Nanobody variants against a DUF6455 domain-containing protein

The target was a DUF6455 domain-containing protein from Hyphomicrobiales: MFSIRNLFDHSGNQLLFQAMLDKLGLRQAILTRHNSGTVMRRAEERCAECGREESCRIWLDEMDEPIEAPRFCRNHDLFERLKHDIEAEELLQTAR

The starting nanobody, numbered sequentially along its chain: EVQLQASGGGLVQAGGSLRLSCAASGSRVLILEAAWYRQSPGKERELVAKSEGGTKTYADSVKGRFTISNDAAKNTVDLQMNSLKPEDTAVYYCNAEVYSLRRPGLGSPDVWGQGTQVTVSS

The two are predicted to dock like this:
Amino acid sequence: MFSIRNLFDHSGNQLLFQAMLDKLGLRQAILTRHNSGTVMRRAEERCAECGREESCRIWLDEMDEPIEAPRFCRNHDLFERLKHDIEAEELLQTAR
Amino acid sequence: EVQLQASGGGLVQAGGSLRLSCAASGSRVLILEAAWYRQSPGKERELVAKSEGGTKTYADSVKGRFTISNDAAKNTVDLQMNSLKPEDTAVYYCNAEVYSLRRPGLGSPDVWGQGTQVTVSS
């Protein structure tokens, strides 16, 4: 398993978005959306224009099991929606 | 509470150089976006340089002479000042958007540092 610092040697902002998804446990939630390709591309575009890559890398390295993306992240609202989708699906399954 | 500390000021001859540094207090903080301002006696505080999302903006009077840099890993924002002129004499202040890893619920407020005096002699 790569450390987050090793990703910085060969990557752009697209890898930071993927690392954030994995850090927050949201990869499956975004992949199961009906428009996942468009959502992924737009999210990666936000990261490409973010300008806070070094801060993002440090956050990813320093935070231990965070439940929320940092509020400075341009994809913060997307990640919160994905968390809501997971919670709603779990409640529906439990009710059945 | 996060505070910014500016340093590196001093007396320098015209044509000389100084490097100002602005450090955020404490560990586990990130400087996200930052600016340097300056104020001469009897004048309003003016923007000197700003770093926003990788874009750097400079006052016309300092373009080509001053360079702003933000090092999130070192938790500093620096202003390299070259080819200094007597009219650059002022108190220099840093301002930054600061995020605390320890208190993420605070968001990323703007914080001001104490000024550091720069004096350029003829």

All structures and effects on binding described here came from computation, not experiment.

Swapped into the starting design, E33D and G53A left predicted binding about the same. In CDR1, Glu33 had lain against the target's Arg52 and formed a salt bridge with it. The shorter Asp33 kept only the bridge, and the binder's Leu32 also lost contact with that arginine. In CDR2, Ala53 rested against the target's Gly51 and Arg52, where glycine had only grazed the surface. These gains and losses may have cancelled, and neither substitution was kept.

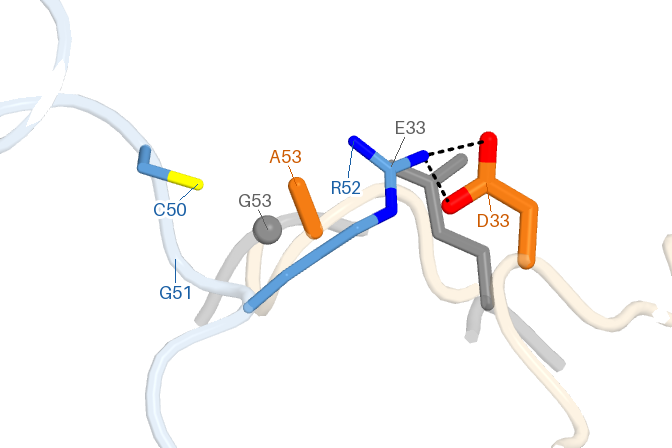
G53A and E33D near the target's Cys50, Gly51 and Arg52, with old side chains gray, new ones orange and target residues blue. Each close-up shows one of several predicted models, with close polar atoms joined by dashes; the description keeps to bonds found in a majority of the models.

With L30I and E33F, the binder was predicted to hold the target far less firmly. No reliable placement emerged. Leu30, in CDR1, had nestled against the target's Ser55, Ile58 and Phe72, and isoleucine would preserve its hydrophobic character. Phenylalanine at 33 could not form the salt bridge to the target's Arg52, making it the likelier cause, though the pair did not separate the two.

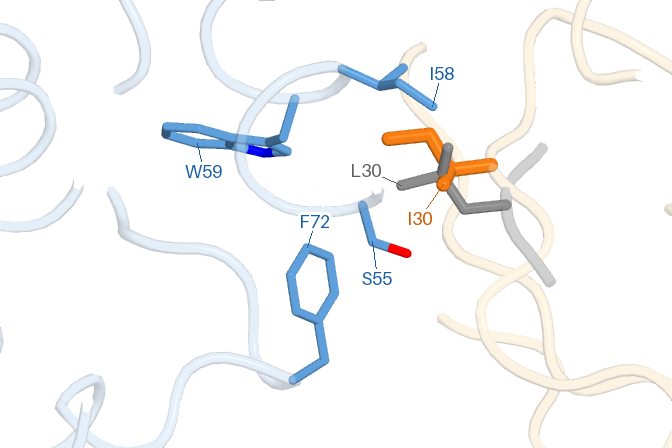
L30I beside the target's Ser55, Ile58, Trp59 and Phe72.

Under Y99Q, the modelled interface became neither stronger nor weaker. Tyr99, in CDR3, had hydrogen-bonded to the target's Trp59 and lain against Trp59, Pro70 and Phe72. Gln99 still bonded to Trp59 but leaned on Met63, and the whole binder shifted. Its Glu33 lost the salt bridge to the target's Arg52, while the backbone of its Ile31 and Leu32 gained hydrogen bonds there, perhaps in compensation. Tyr99 stayed.

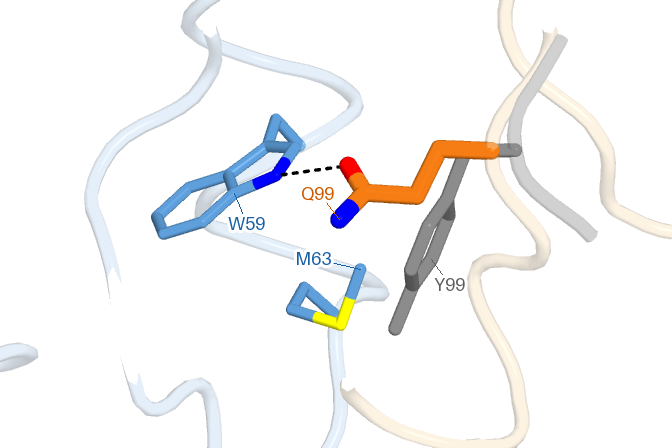
Y99Q near the target's Trp59 and Met63, with the old binder overlaid on the new pose.

Introduced together, G53Y and L101Y severely impaired predicted binding. The variant could not be positioned with confidence. Gly53 had sat just off the target's Cys50 and Gly51, where a large ring might not fit. Leu101, in CDR3, had covered the target's Trp59, Glu62 and Met63, and tyrosine would bring both bulk and a hydroxyl to that mostly hydrophobic patch. Either could have been responsible.

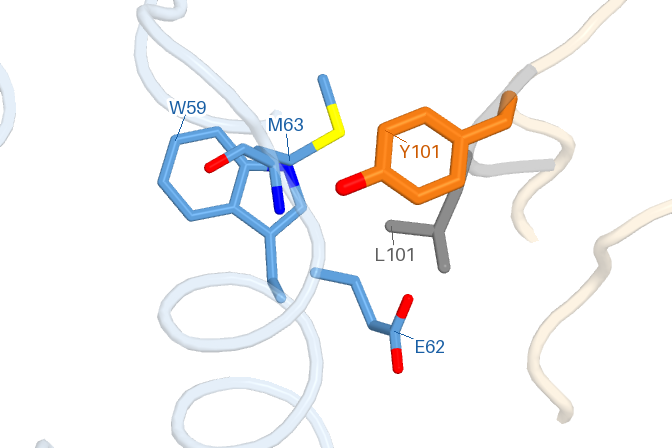
L101Y by the target's Trp59, Glu62 and Met63, overlaid on the earlier pose.

With L32Q, E33Y and G53Y, the binder's expected grip was much weaker. Again there was no dependable pose to inspect. Leu32, which had rested against the target's Arg52 and Phe72, became polar, position 33 lost the charge that paired with Arg52, and position 53 again became bulky. All three were plausible liabilities, and the starting design remained the best design so far.

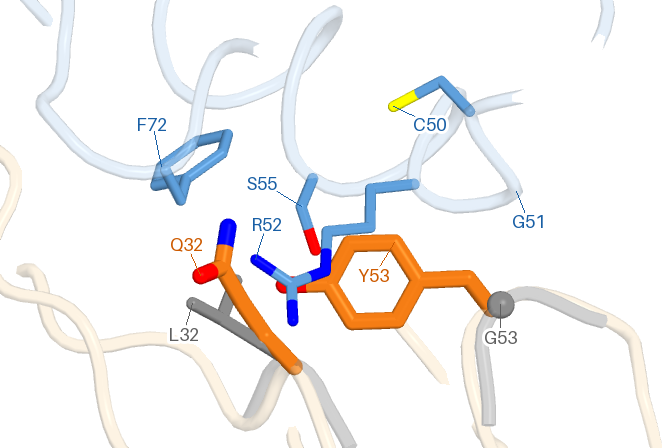
G53Y and L32Q near the target's Cys50, Gly51, Arg52, Ser55 and Phe72, overlaid on the earlier pose.

Under G53A, G54R and G105Y, the predicted interface became stronger. Both CDR2 glycines had only skimmed the target's Gly51, whereas Ala53 and Arg54 settled against it, and Arg54 also hydrogen-bonded to the backbone of the target's Ala48. Position 105, in CDR3, made no lasting contact as either glycine or tyrosine. The new contacts pointed to CDR2, although no single substitution could be credited. All three were carried forward.

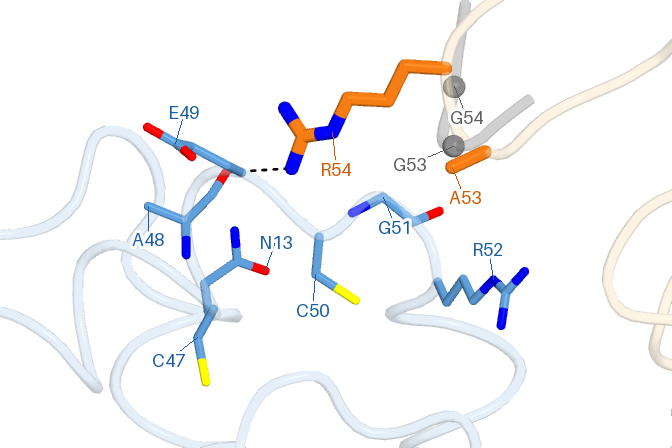
G54R and G53A beside the target's Asn13 and its stretch from Cys47 to Arg52.

Swapped into the best design so far, Y99K and P104E sharply reduced predicted binding. No trustworthy arrangement of the complex was found. Lysine replaced the ring that had fitted among the target's Trp59, Pro70 and Phe72. Since glutamine had been tolerated there, a charge on this hydrophobic surface may have mattered more than the missing ring. Pro104 had only brushed the target's Arg71, but replacing it could also have loosened CDR3.

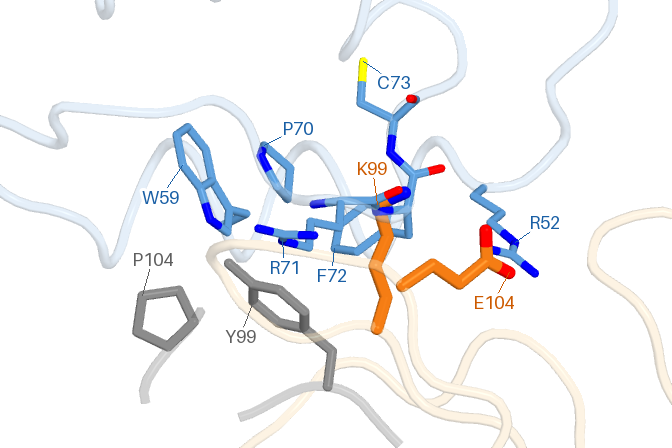
Y99K and P104E near the target's Arg52, Trp59, Pro70, Arg71, Phe72 and Cys73, overlaid on the earlier pose.

With L106E, the binder was predicted to hold the target more firmly. Leu106, in CDR3, had made no consistent contact, and Glu106 only grazed the target's Arg71. The clearer changes were next door: the binder's Pro104 now met the target's Met63, and its Tyr105 lay against the target's Ile67 and hydrogen-bonded to that residue's backbone. Glutamate may have helped seat the loop, perhaps through loose attraction to Arg71. This variant became the best design so far.

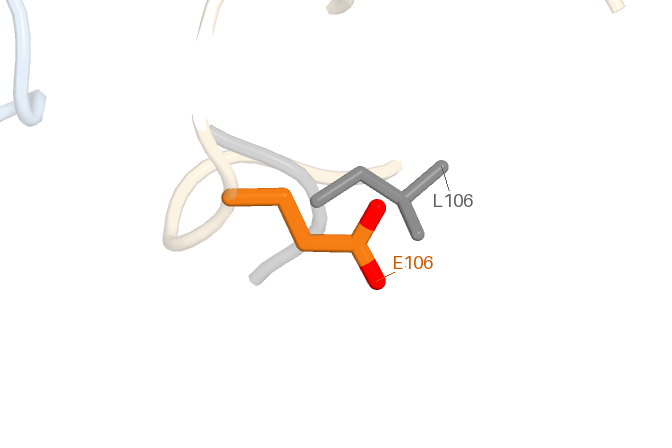
L106E, with no target residue close enough to be drawn.

Under R54G and Y105D, the modelled interface became far weaker. By now Arg54 had a salt bridge to the target's Glu53 as well as its contacts with Ala48 and Gly51, and glycine retained just a faint touch on Gly51. Tyr105 had lain along the target's Ile67 and Glu68, with hydrogen bonds to Ile67 and Arg71, whereas Asp105 merely brushed Arg71. The binder's Pro104 also left the target's Met63, so both CDR2 and CDR3 gave up contacts.

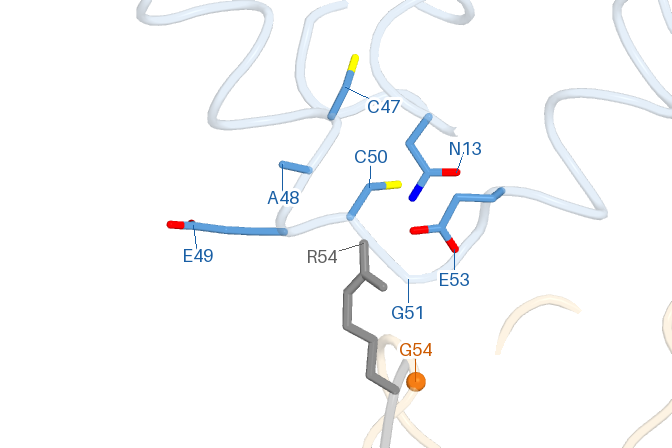
R54G beside the target's Asn13, Cys47 to Gly51, and Glu53.

Made together, E33D, R54G and Y105S greatly impaired predicted binding. Asp33 kept its salt bridge to the target's Arg52, but Gly54 lost the bonds to Ala48 and Glu53, and Ser105 found no stable partner. The salt bridge from the binder's Glu97 to Arg52 also disappeared, as did the contact between its Pro104 and the target's Met63. Small residues at 54 and 105 apparently could not reach what the long ones had.

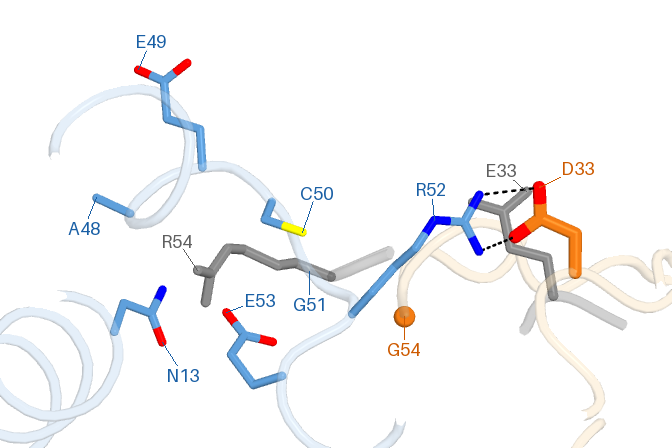
R54G and E33D near the target's Asn13 and its stretch from Ala48 to Glu53.

With E33D and Y105S, the binder held the target less firmly in the prediction. Asp33 again paired with the target's Arg52, while Ser105 lost the tyrosine's contacts with Ile67, Glu68 and Arg71. Arg54 was still present and gained a hydrogen bond to the backbone of the target's Glu49. This variant differed from the previous one only at 54 and suffered less, which suggested that the arginine made a contribution of its own.

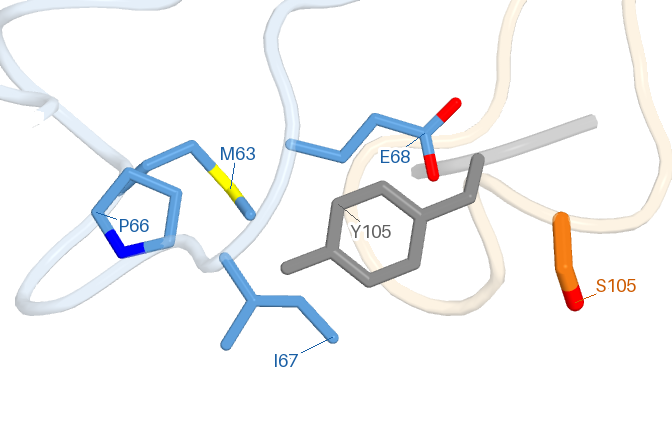
Y105S beside the target's Met63, Pro66, Ile67 and Glu68.

Under E33D and L101F, the predicted interface became stronger. Asp33 preserved the salt bridge to the target's Arg52, and Phe101 covered the same Trp59, Glu62 and Met63 as leucine had. A broader aromatic face may have fitted that tryptophan and methionine more fully, though the contacts alone did not explain the gain and L101F was never tried by itself. Both substitutions entered the best design so far.

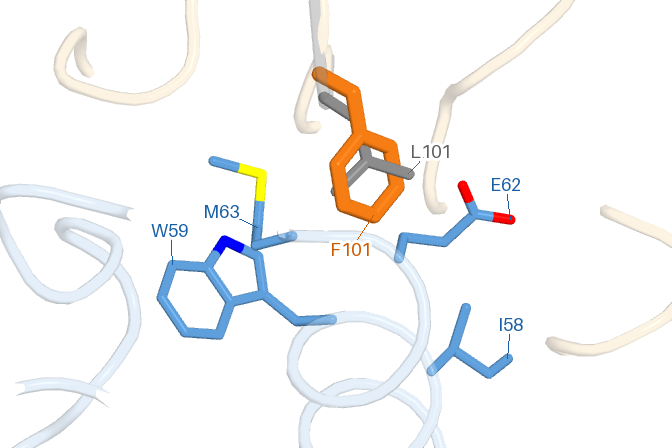
L101F beside the target's Ile58, Trp59, Glu62 and Met63.

Swapped into that design, Y105G cut predicted binding steeply. Gly105 kept the backbone hydrogen bond to the target's Arg71, which needed no side chain, but lost the hydrogen bond to Ile67 and the packing along Ile67 and Glu68. This single substitution showed how much the model now relied on the tyrosine. Its ring and hydroxyl probably both suited this target loop, and glycine may also have made CDR3 more flexible.

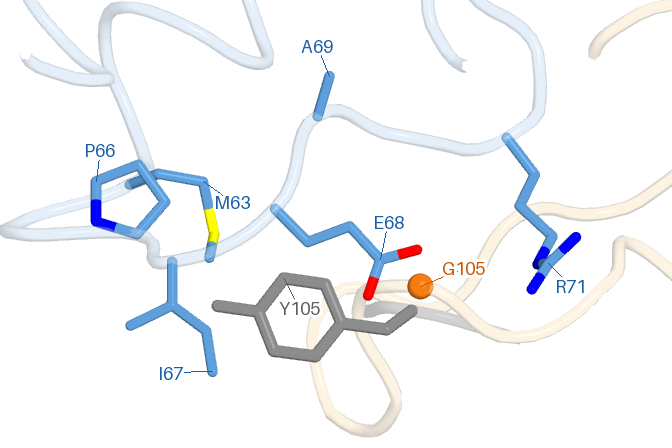
Y105G near the target's Met63, Pro66 to Ala69, and Arg71.

With G107N, the binder was expected to hold the target about as firmly as before. This CDR3 position lay at the rim of the interface, and glycine and asparagine alike made only glancing contact with the target's Arg71. The added amide found no hydrogen-bond partner on the target, and Gly107 was retained.

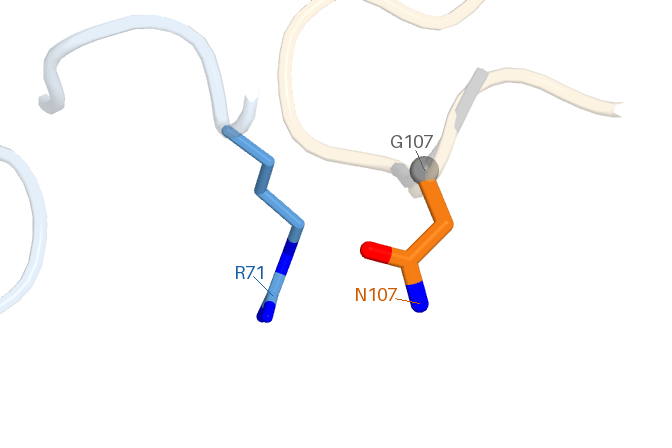
G107N near the target's Arg71.

Under L30I, the modelled interface was essentially unchanged in strength. Ile30 kept leucine's contacts with the target's Ser55 and Ile58 but no longer reached Phe72. It was not adopted. Its tolerance here pointed to E33F as the cause of the earlier loss with L30I and E33F, although the surrounding design had since changed.

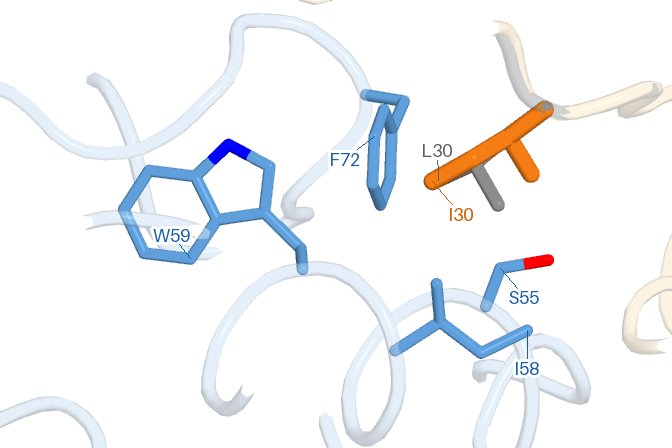
L30I with the target's Ser55, Ile58, Trp59 and Phe72.

Introduced alone, I31S badly impaired predicted binding. Ile31, in CDR1, had scarcely met the target's Ser55, and serine made no persistent contact, so the direct loss was small. Elsewhere, however, the binder's Glu97 lost its salt bridge to the target's Arg52, and its Tyr99 left Trp59 and bonded to the backbone of Phe72. Isoleucine may have supported the binder's own loops, holding other residues in position.

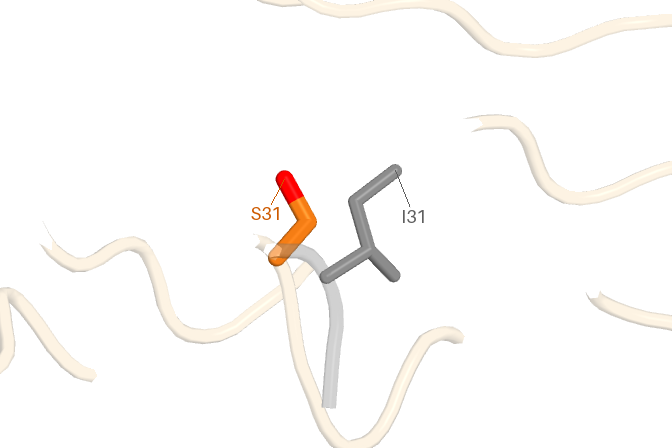
I31S, with no target residue near enough to be shown.

With T55R and G107N, the binder's predicted hold stayed about the same. Neither threonine nor arginine at CDR2 position 55 engaged the target consistently, and Asn107 again only skimmed the target's Arg71. Neither substitution was carried forward.

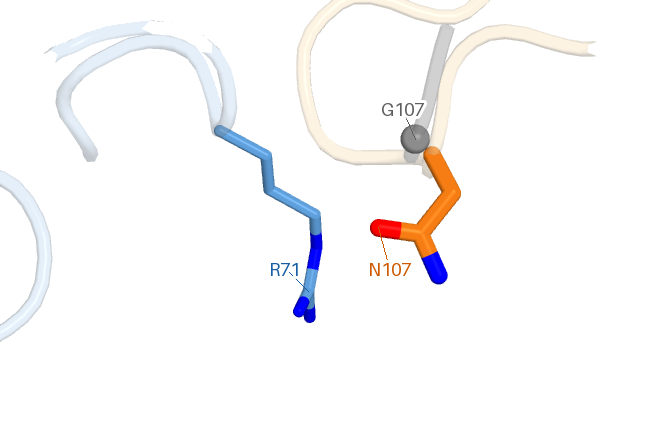
G107N beside the target's Arg71.

Under T55R alone, the computed interface became neither stronger nor weaker. Like Thr55, Arg55 had no regular partner on the target. Arginine had found partners one position earlier, at 54, so its usefulness seemed to depend on placement more than on added positive charge. Thr55 stayed.

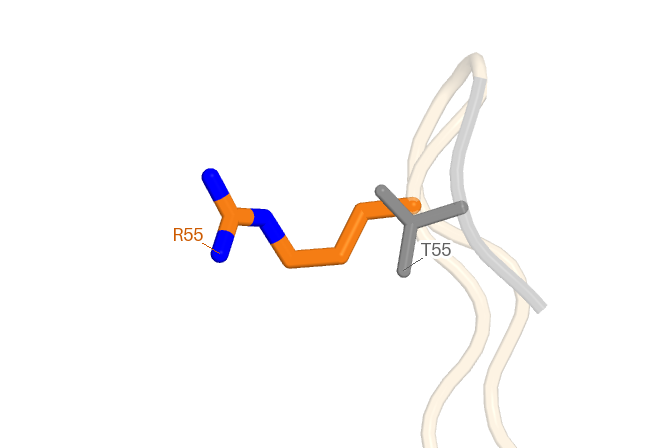
T55R, with no target residue within drawing range.

The best design overall carried E33D, G53A, G54R, L101F, G105Y and L106E, and was predicted to bind far better than the start, with a confidently modelled interface: EVQLQASGGGLVQAGGSLRLSCAASGSRVLILDAAWYRQSPGKERELVAKSEARTKTYADSVKGRFTISNDAAKNTVDLQMNSLKPEDTAVYYCNAEVYSFRRPYEGSPDVWGQGTQVTVSS

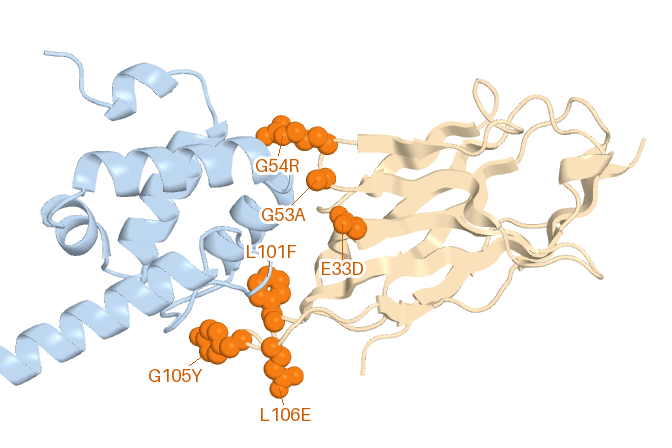
The final complex, with the target pale blue, the binder pale orange and side chains that differ from the start as orange spheres.

The predictions favored a binder that covered the target's hydrophobic surface and paired with the charges around it. Leucine or isoleucine at 30 suited the target's Ser55 and Ile58, and Leu32 lay against Arg52 and Phe72. Position 99 accepted tyrosine or glutamine, both able to hydrogen-bond to the target's Trp59, while phenylalanine at 101 covered Trp59, Glu62 and Met63. The target's Arg52 was met by Glu97 and by either acidic residue at 33, and its Glu62 by Arg28, although 28 and 97 were never varied. In CDR2, the predictions favored a small residue at 53 and arginine at 54, reaching the target's Ala48 and Glu53. In CDR3, they favored Tyr105 along the target's Ile67 and Glu68, with Glu106 beside it.

The clearest things to avoid were shrinking Tyr105 or replacing Ile31 with serine, and removing Arg54 also appeared costly. Aromatic residues at 33 or 53, glutamine at 32, lysine at 99, tyrosine at 101 and glutamate at 104 occurred only in combinations with much poorer predicted binding, so each remained suspect without being individually to blame. The substitutions tried at 55 and 107 made little predicted difference, while 31 and 106 mattered despite having almost no direct contact with the target.